Substitutions in a minibinder against ribosomal protein uL6

The target was large ribosomal subunit protein uL6: MSRIGKLPIAIPSGVEVKVGTEAVEVKGPKGVLVTPTHTELNYAVEDGHVVITRATETRTARAQHGLRRTLLANCIQGVTKGFSKTLEVIGVGYKVAVKGNLVELAVGFSHPVIMEMPEGVEAKVEGQKLTISGTSKEVVGEIAARIRRVRKPEPYKGKGIKYDNEQIRRKAGKSGGK

The starting design was a 73-residue minibinder: DDDDDDSEEERELERVFRRLERDFDRGDDEDEGEDFRRAIRILRNLPPDVSFRYEFFLQIFAQRFFKRRRRRR

Modelled complex:
Amino acid sequence: MSRIGKLPIAIPSGVEVKVGTEAVEVKGPKGVLVTPTHTELNYAVEDGHVVITRATETRTARAQHGLRRTLLANCIQGVTKGFSKTLEVIGVGYKVAVKGNLVELAVGFSHPVIMEMPEGVEAKVEGQKLTISGTSKEVVGEIAARIRRVRKPEPYKGKGIKYDNEQIRRKAGKSGGK
Amino acid sequence: DDDDDDSEEERELERVFRRLERDFDRGDDEDEGEDFRRAIRILRNLPPDVSFRYEFFLQIFAQRFFKRRRRRR
Repeated sequence: MSRIGKLPIAIPSGVEVKVGTEAVEVKGPKGVLVTPTHTELNYAVEDGHVVITRATETRTARAQHGLRRTLLANCIQGVTKGFSKTLEVIGVGYKVAVKGNLVELAVGFSHPVIMEMPEGVEAKVEGQKLTISGTSKEVVGEIAARIRRVRKPEPYKGKGIKYDNEQIRRKAGKSGGK
Repeated sequence: DDDDDDSEEERELERVFRRLERDFDRGDDEDEGEDFRRAIRILRNLPPDVSFRYEFFLQIFAQRFFKRRRRRR
């Protein structure tokens, strides 16, 4: 039975996909990304699509097929549309600011936490919302996760840094406070 | 997290990433290119769940690598 991983990936206009022996280079309007190949997979560019097929029917080849297809598709989207994650800083007295490539978090520590955004990552603040964007889905995701870990949402009042679509599990029914 | 379970390939990859950082700091474009390609070779052959953990680092160094090359061209 064929796997979904053999479905072609469309190459949008303005995107160049160069298949090398060790890696695929994806070049587009927003930049260039690289994703490694695997020896048990075959890569082909045909009719404005890139196709990844298994050279072998091993368990390793099946696992790698799904991963490499996903990473390549992410590269194509990244160099065209980009990726972003939005975080929300919740709590009285908690603040977020951006100066250039620095993100400053005032979230209850004795000093602000300052984080430098890596190359290819942009931070933008609107009120209490911080948006991290860039070409690599993986980088944007990891940076957003690191920012959230500075002050995870606490279960009683929900104070902290959360993803904008995150549902915070709250403790209920046993508050000792009034 | 739990880095103590690293394989020898993972430890070598981490050494290569540390060398890449030094290559970048020194501005040694030839060594940086060689080390970047070595990192790709190691990473491509790791199991998927292991290799995914290193994707962040690969993309950071890739962005540095390609940005420098584009500026010179």

The site had three parts. The binder's second helix lay against target residues T21 to A23 and P36 to T37. The following loop and the start of the third helix met a target helix carrying Q64, L67 and L71. The rest of the third helix ran between a target strand (V32 to V34) and a surface formed by P118, E119 and E138 to R146.

Every structure and binding effect here was computed, and none was measured. Each trial made substitutions in the binder and was compared with the template, the best design up to that point.

1. The P48->I, Q59->Y variant was predicted to reduce affinity sharply. In the template, P48 rested on target A63, Q64 and L67, while Q59 hydrogen-bonded to the backbone of target V34. The variant could not be placed reliably, so its contacts were unknown. Losing a rigid proline or crowding in a tyrosine could each have been responsible.

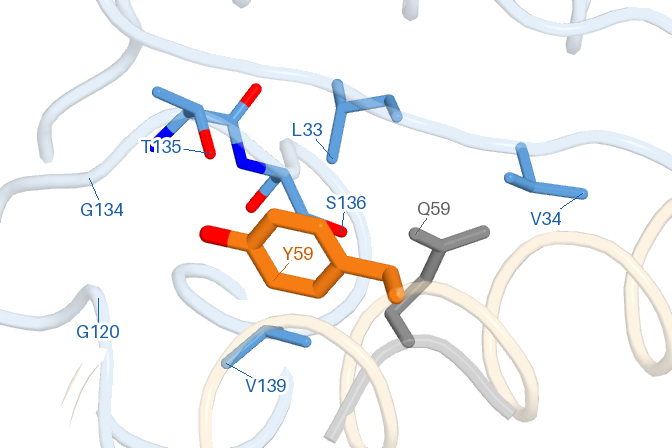
Q59->Y laid onto the template's pose near target V34, S136 and V139, with the old side chain gray, the new one orange and target residues blue. Each close-up shows one of several predicted models, with close polar atoms joined by dashes; the text goes by what most predictions agree on, which may be fewer bonds.

2. Here R44->L with P47->T greatly lowered predicted binding. R44 had hydrogen-bonded to target T21 and T37 and leaned on E22, whereas P47 only grazed target Q64. No dependable pose emerged. A leucine side chain cannot form hydrogen bonds, which made position 44 the likelier suspect.

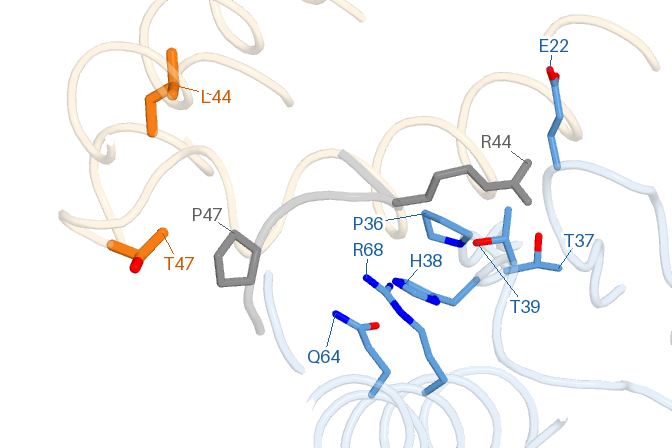
R44->L and P47->T laid onto the template's pose near target E22, T37 and Q64.

3. In silico, the E55->N, F56->Y variant's affinity was on par with the template's. N55 replaced a like-charge approach to target E138 with a hydrogen bond, but lost contact with target L71. Y56 kept target V139 and E142, gave up I143 and hydrogen-bonded to R146. Gains and losses may have cancelled.

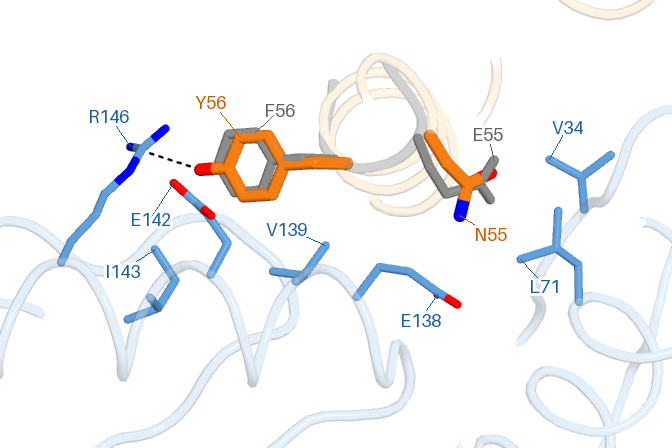
E55->N and F56->Y with target L71, E138, V139, I143 and R146.

4. So here was the deal with R44->N and L58->I: the variant was predicted to bind worse, and its position on the target was uncertain. Asparagine is polar but probably too short to cover arginine's contacts. L58 had rested on target P36, and isoleucine's branching near the backbone may have suited that helical position less well.

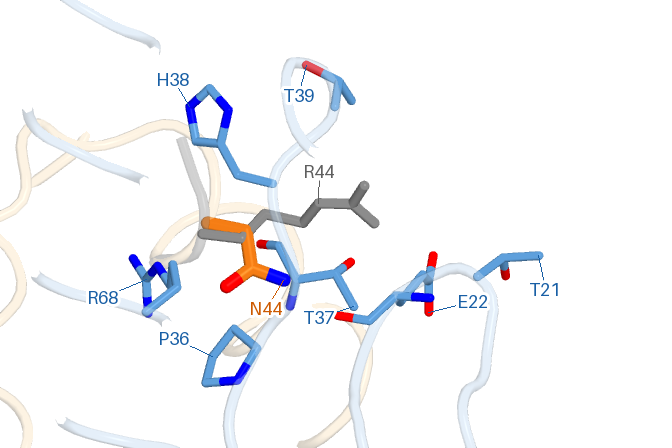
R44->N laid onto the template's pose near target T21, E22 and T37.

5. With Q63->A included, the binder was expected to outbind the template. Q63 had hydrogen-bonded to the backbone of target V32 and touched target E119, and alanine kept only the E119 contact. The lost bond did not explain a gain, but a small, helix-favoring residue may have fitted more easily. This variant became the template.

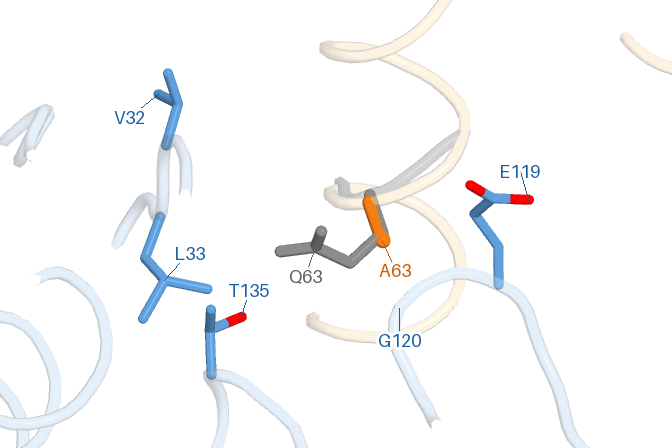
Q63->A with target V32, L33 and E119.

6. The F56->E, F66->Y variant was modelled as strongly affinity-reducing. F56 had covered target V139, E142, I143 and R146. Glutamate lost the last two, touched target E138 and brought a negative charge close to E142. Y66 retained phenylalanine's contacts with target E25, V32 and V34, so position 56 was the more plausible cause.

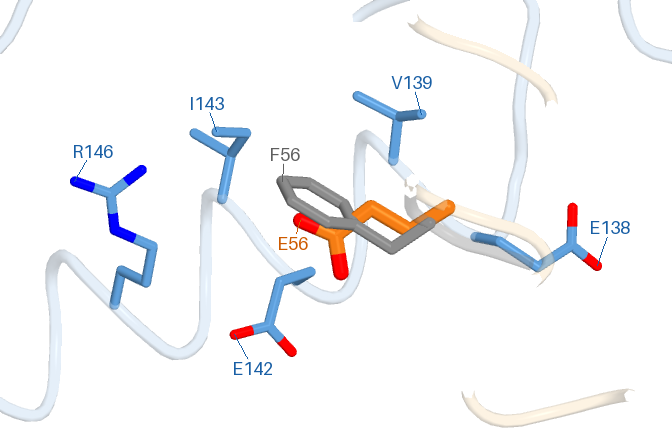
F56->E with target E138, V139, E142, I143 and R146.

7. Here S51->V with E55->Q raised predicted binding. Serine had scarcely reached target L67 and R68, and valine settled against both. Q55 kept glutamate's contacts with target L71 and E138 without the like charge. Elsewhere, binder R44 and N45 gained hydrogen bonds to target R68 and T39, respectively, while binder F52 left target L71 and E138. Better packing and less repulsion may both have helped, and both substitutions entered the template.

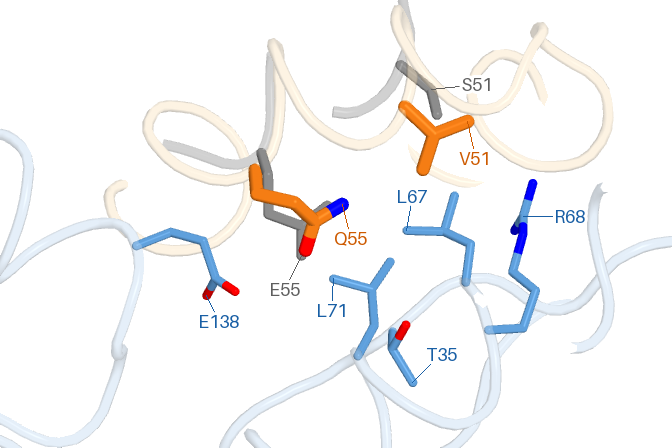
S51->V and E55->Q with target L67, R68, L71 and E138.

8. The computed affinity of the R44->L, A63->R variant fell far below the template's, and no pose could be trusted. Leucine again removed the side-chain hydrogen bonds to target T21 and T37. Arginine at 63 might have paired with target E119, but it also put bulk where a smaller residue had been favored.

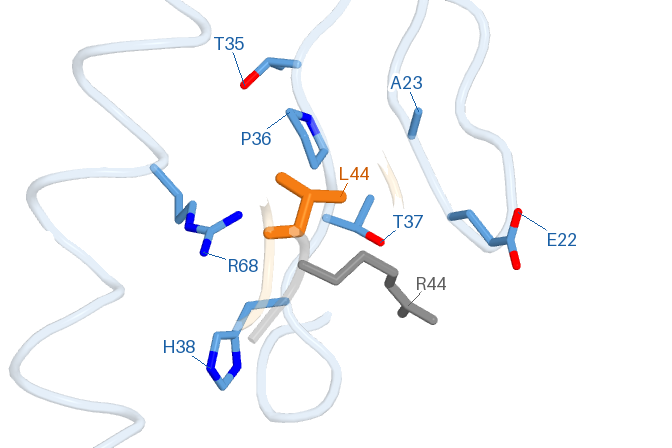
R44->L laid onto the template's pose near target E22, T37 and R68.

9. With F56->H and Q59->L, the modelled result was much weaker binding and no clear placement. Histidine offered a smaller, more polar ring to target V139 and I143, and leucine could not reproduce Q59's hydrogen bond to target V34. Either loss could have mattered.

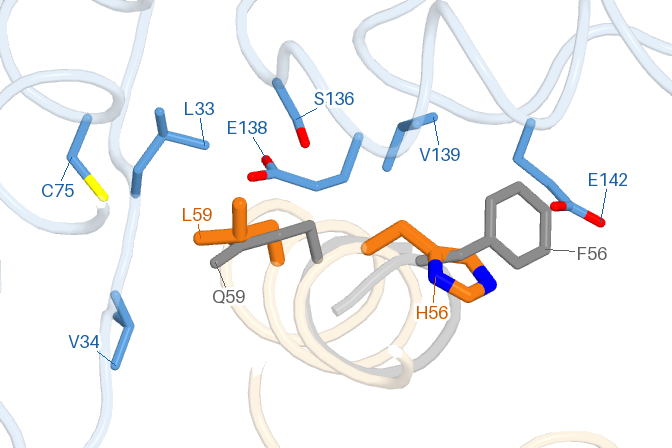
F56->H and Q59->L with target V34, S136, V139 and E142.

10. Carrying R44->D and L46->S, the binder was expected to underperform the template badly, and its pose was unresolved. Aspartate put a short, acidic side chain where arginine had lain against target E22, inviting repulsion. L46 had bonded to target Q64 through its backbone, which serine could in principle also do.

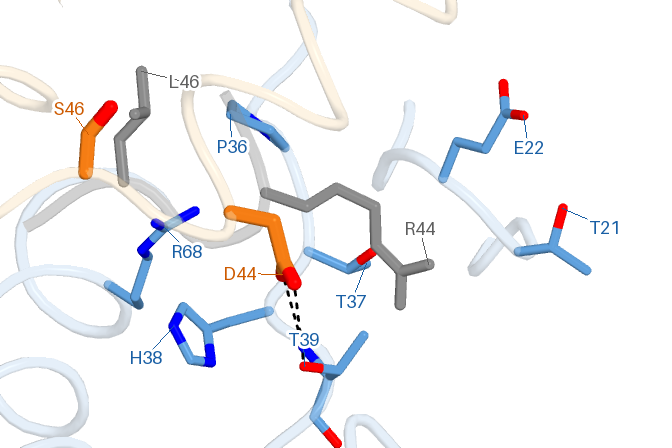
R44->D and L46->S with target T21, E22, T37 and R68.

11. The L46->Q, L58->S variant was predicted to be heavily affinity-reducing and found no convincing pose. Serine removed most of the nonpolar surface that had met target P36. L46's backbone bond said little about its side chain, although leucine may have helped hold the binder's loop in shape.

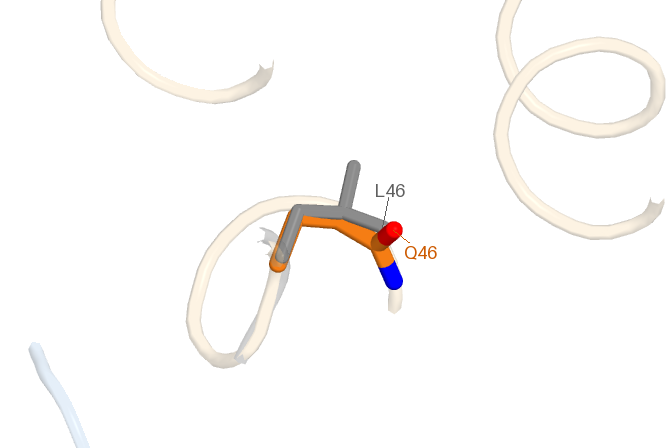
L46->Q, with no target residue near enough to draw.

12. Here N45->D with K67->R kept predicted binding steady. D45 preserved asparagine's hydrogen bonds to target T39, and R67 preserved lysine's salt bridge to target E119, which binder R64 now also touched. Similar chemistry apparently did the same job, and the template stayed unchanged.

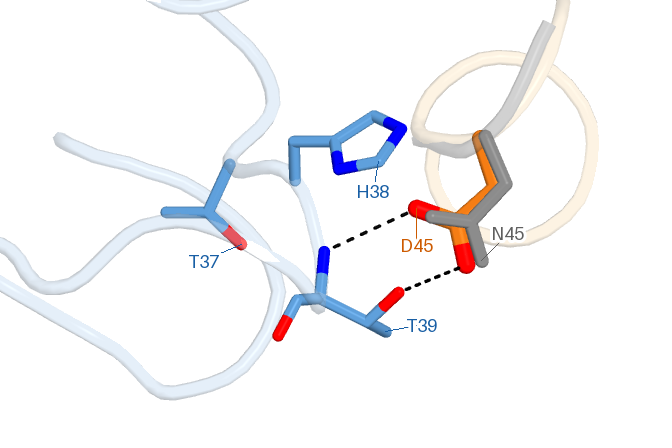
N45->D with target T37, H38 and T39.

13. In silico, the N45->Y, L46->N variant's affinity declined steeply from the template's, with no reliable placement. Tyrosine may have been too large to bond with target T39 as asparagine and aspartate had. Position 46 had also turned polar once more, so the cause remained ambiguous.

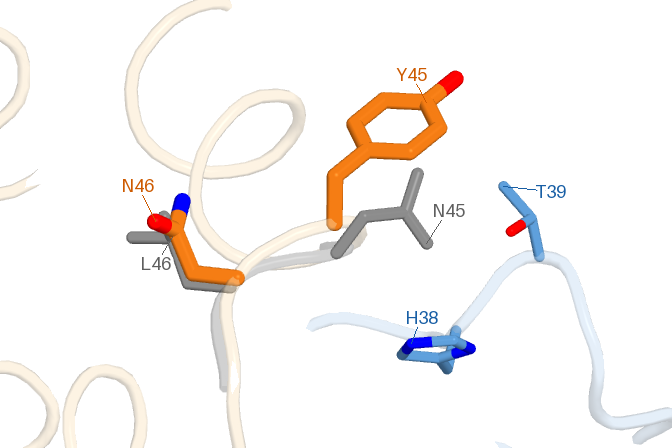
N45->Y and L46->N with target H38 and T39.

14. As for F36->H with K67->M, the variant was predicted to bind far worse, and its contacts could not be assigned. Methionine lacked the charge for a salt bridge to target E119. F36 had only brushed target V34, but may have supported the binder's own fold.

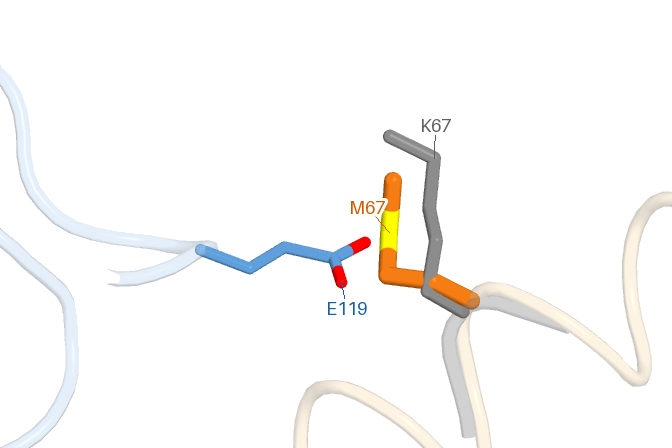
K67->M with target E119.

15. With P48->V, the binder was expected to underperform the template. Valine kept proline's contacts with target A63 and Q64 and added L67. Binder L43 gained a backbone hydrogen bond to target R68, while binder N45 lost one to target T39. These contacts did not explain the decline; proline may simply have been better at starting the third helix.

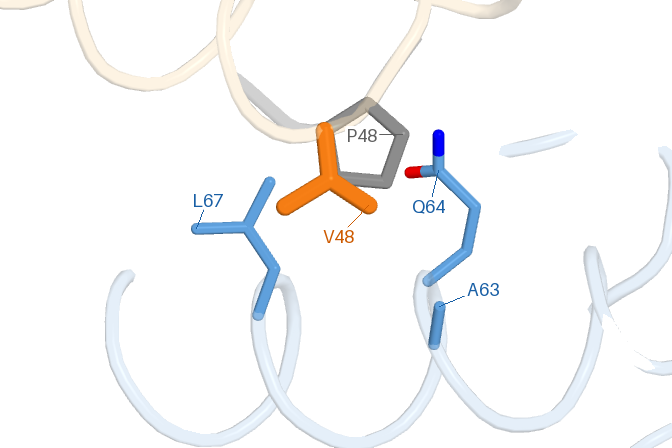
P48->V with target A63, Q64 and L67.

16. The Q55->Y variant was computed to reduce affinity. Tyrosine kept target L71 and E138 and added a hydrogen bond to target T35. Binder L43 again bonded to target R68, but binder N45 lost packing and a hydrogen bond at target T39. The ring may have been too bulky here despite its extra contact.

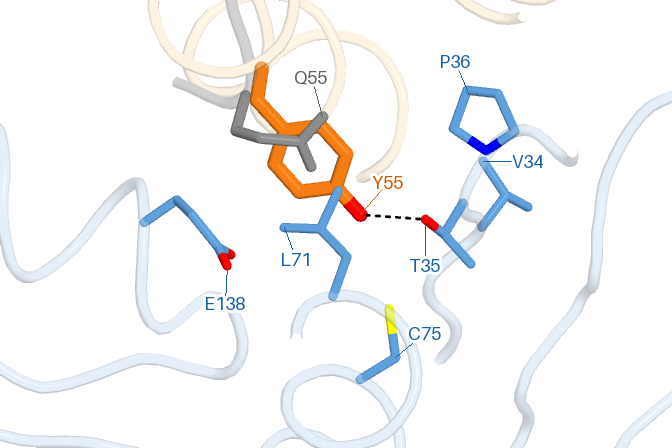
Q55->Y with target T35, L71 and E138.

17. Here E32->L with L58->F raised predicted binding. F58 extended leucine's contact with target P36 to V34, while position 32 had no lasting target contact before or after. Binder L43, P48 and R69 gained contacts with target R68, L67 and E25, respectively, the last a salt bridge. Binder N45 loosened from target T39, and binder F66 from target E25. Wider nonpolar coverage by F58 was a plausible cause, though it was not tested alone. Both substitutions were kept.

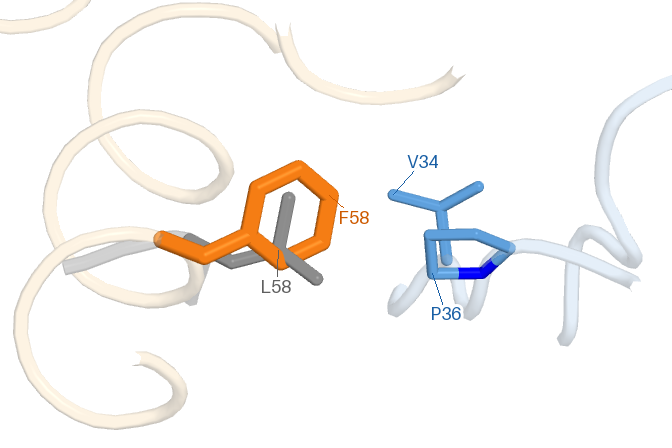
L58->F with target V34 and P36.

The best design overall carried E32->L, S51->V, E55->Q, L58->F and Q63->A. It was predicted to bind far better than the start, with a confidently modelled interface.

Its sequence was: DDDDDDSEEERELERVFRRLERDFDRGDDEDLGEDFRRAIRILRNLPPDVVFRYQFFFQIFAARFFKRRRRRR

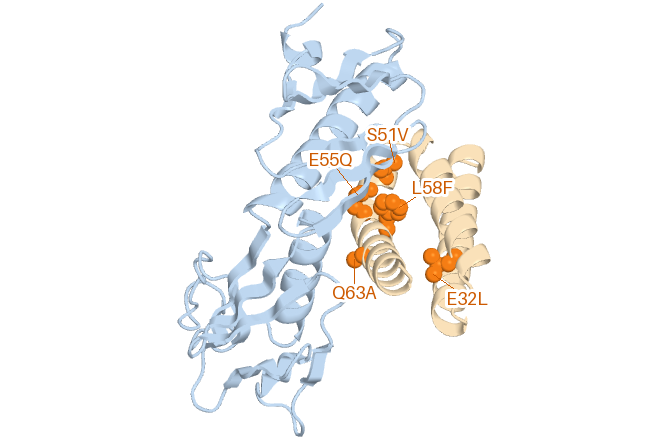
The final complex, with the target pale blue, the binder pale orange and side chains that differ from the start as orange spheres.

So what did this target want? The predictions favored nonpolar cover on its hydrophobic patches: binder V51 on target L67, an aromatic ring at binder 56 over target V139, and binder F58 across target V34 and P36. They also favored proline at binder 48, alanine at 63, and neutral, modestly sized glutamine at 55, beside target E138.

Among the polar contacts, they favored keeping binder R44 against target T21, E22 and T37, binder Q59 at the backbone of target V34, and a positive charge at binder 67 for target E119. Those positions, like binder L46, were only changed in pairs, so their individual importance remained an inference. The predictions argued against acidic side chains facing target E22, E138 or E142, polar replacements for binder L46 or the nonpolar residue at 58, and added bulk at binder 45, 55 or 63.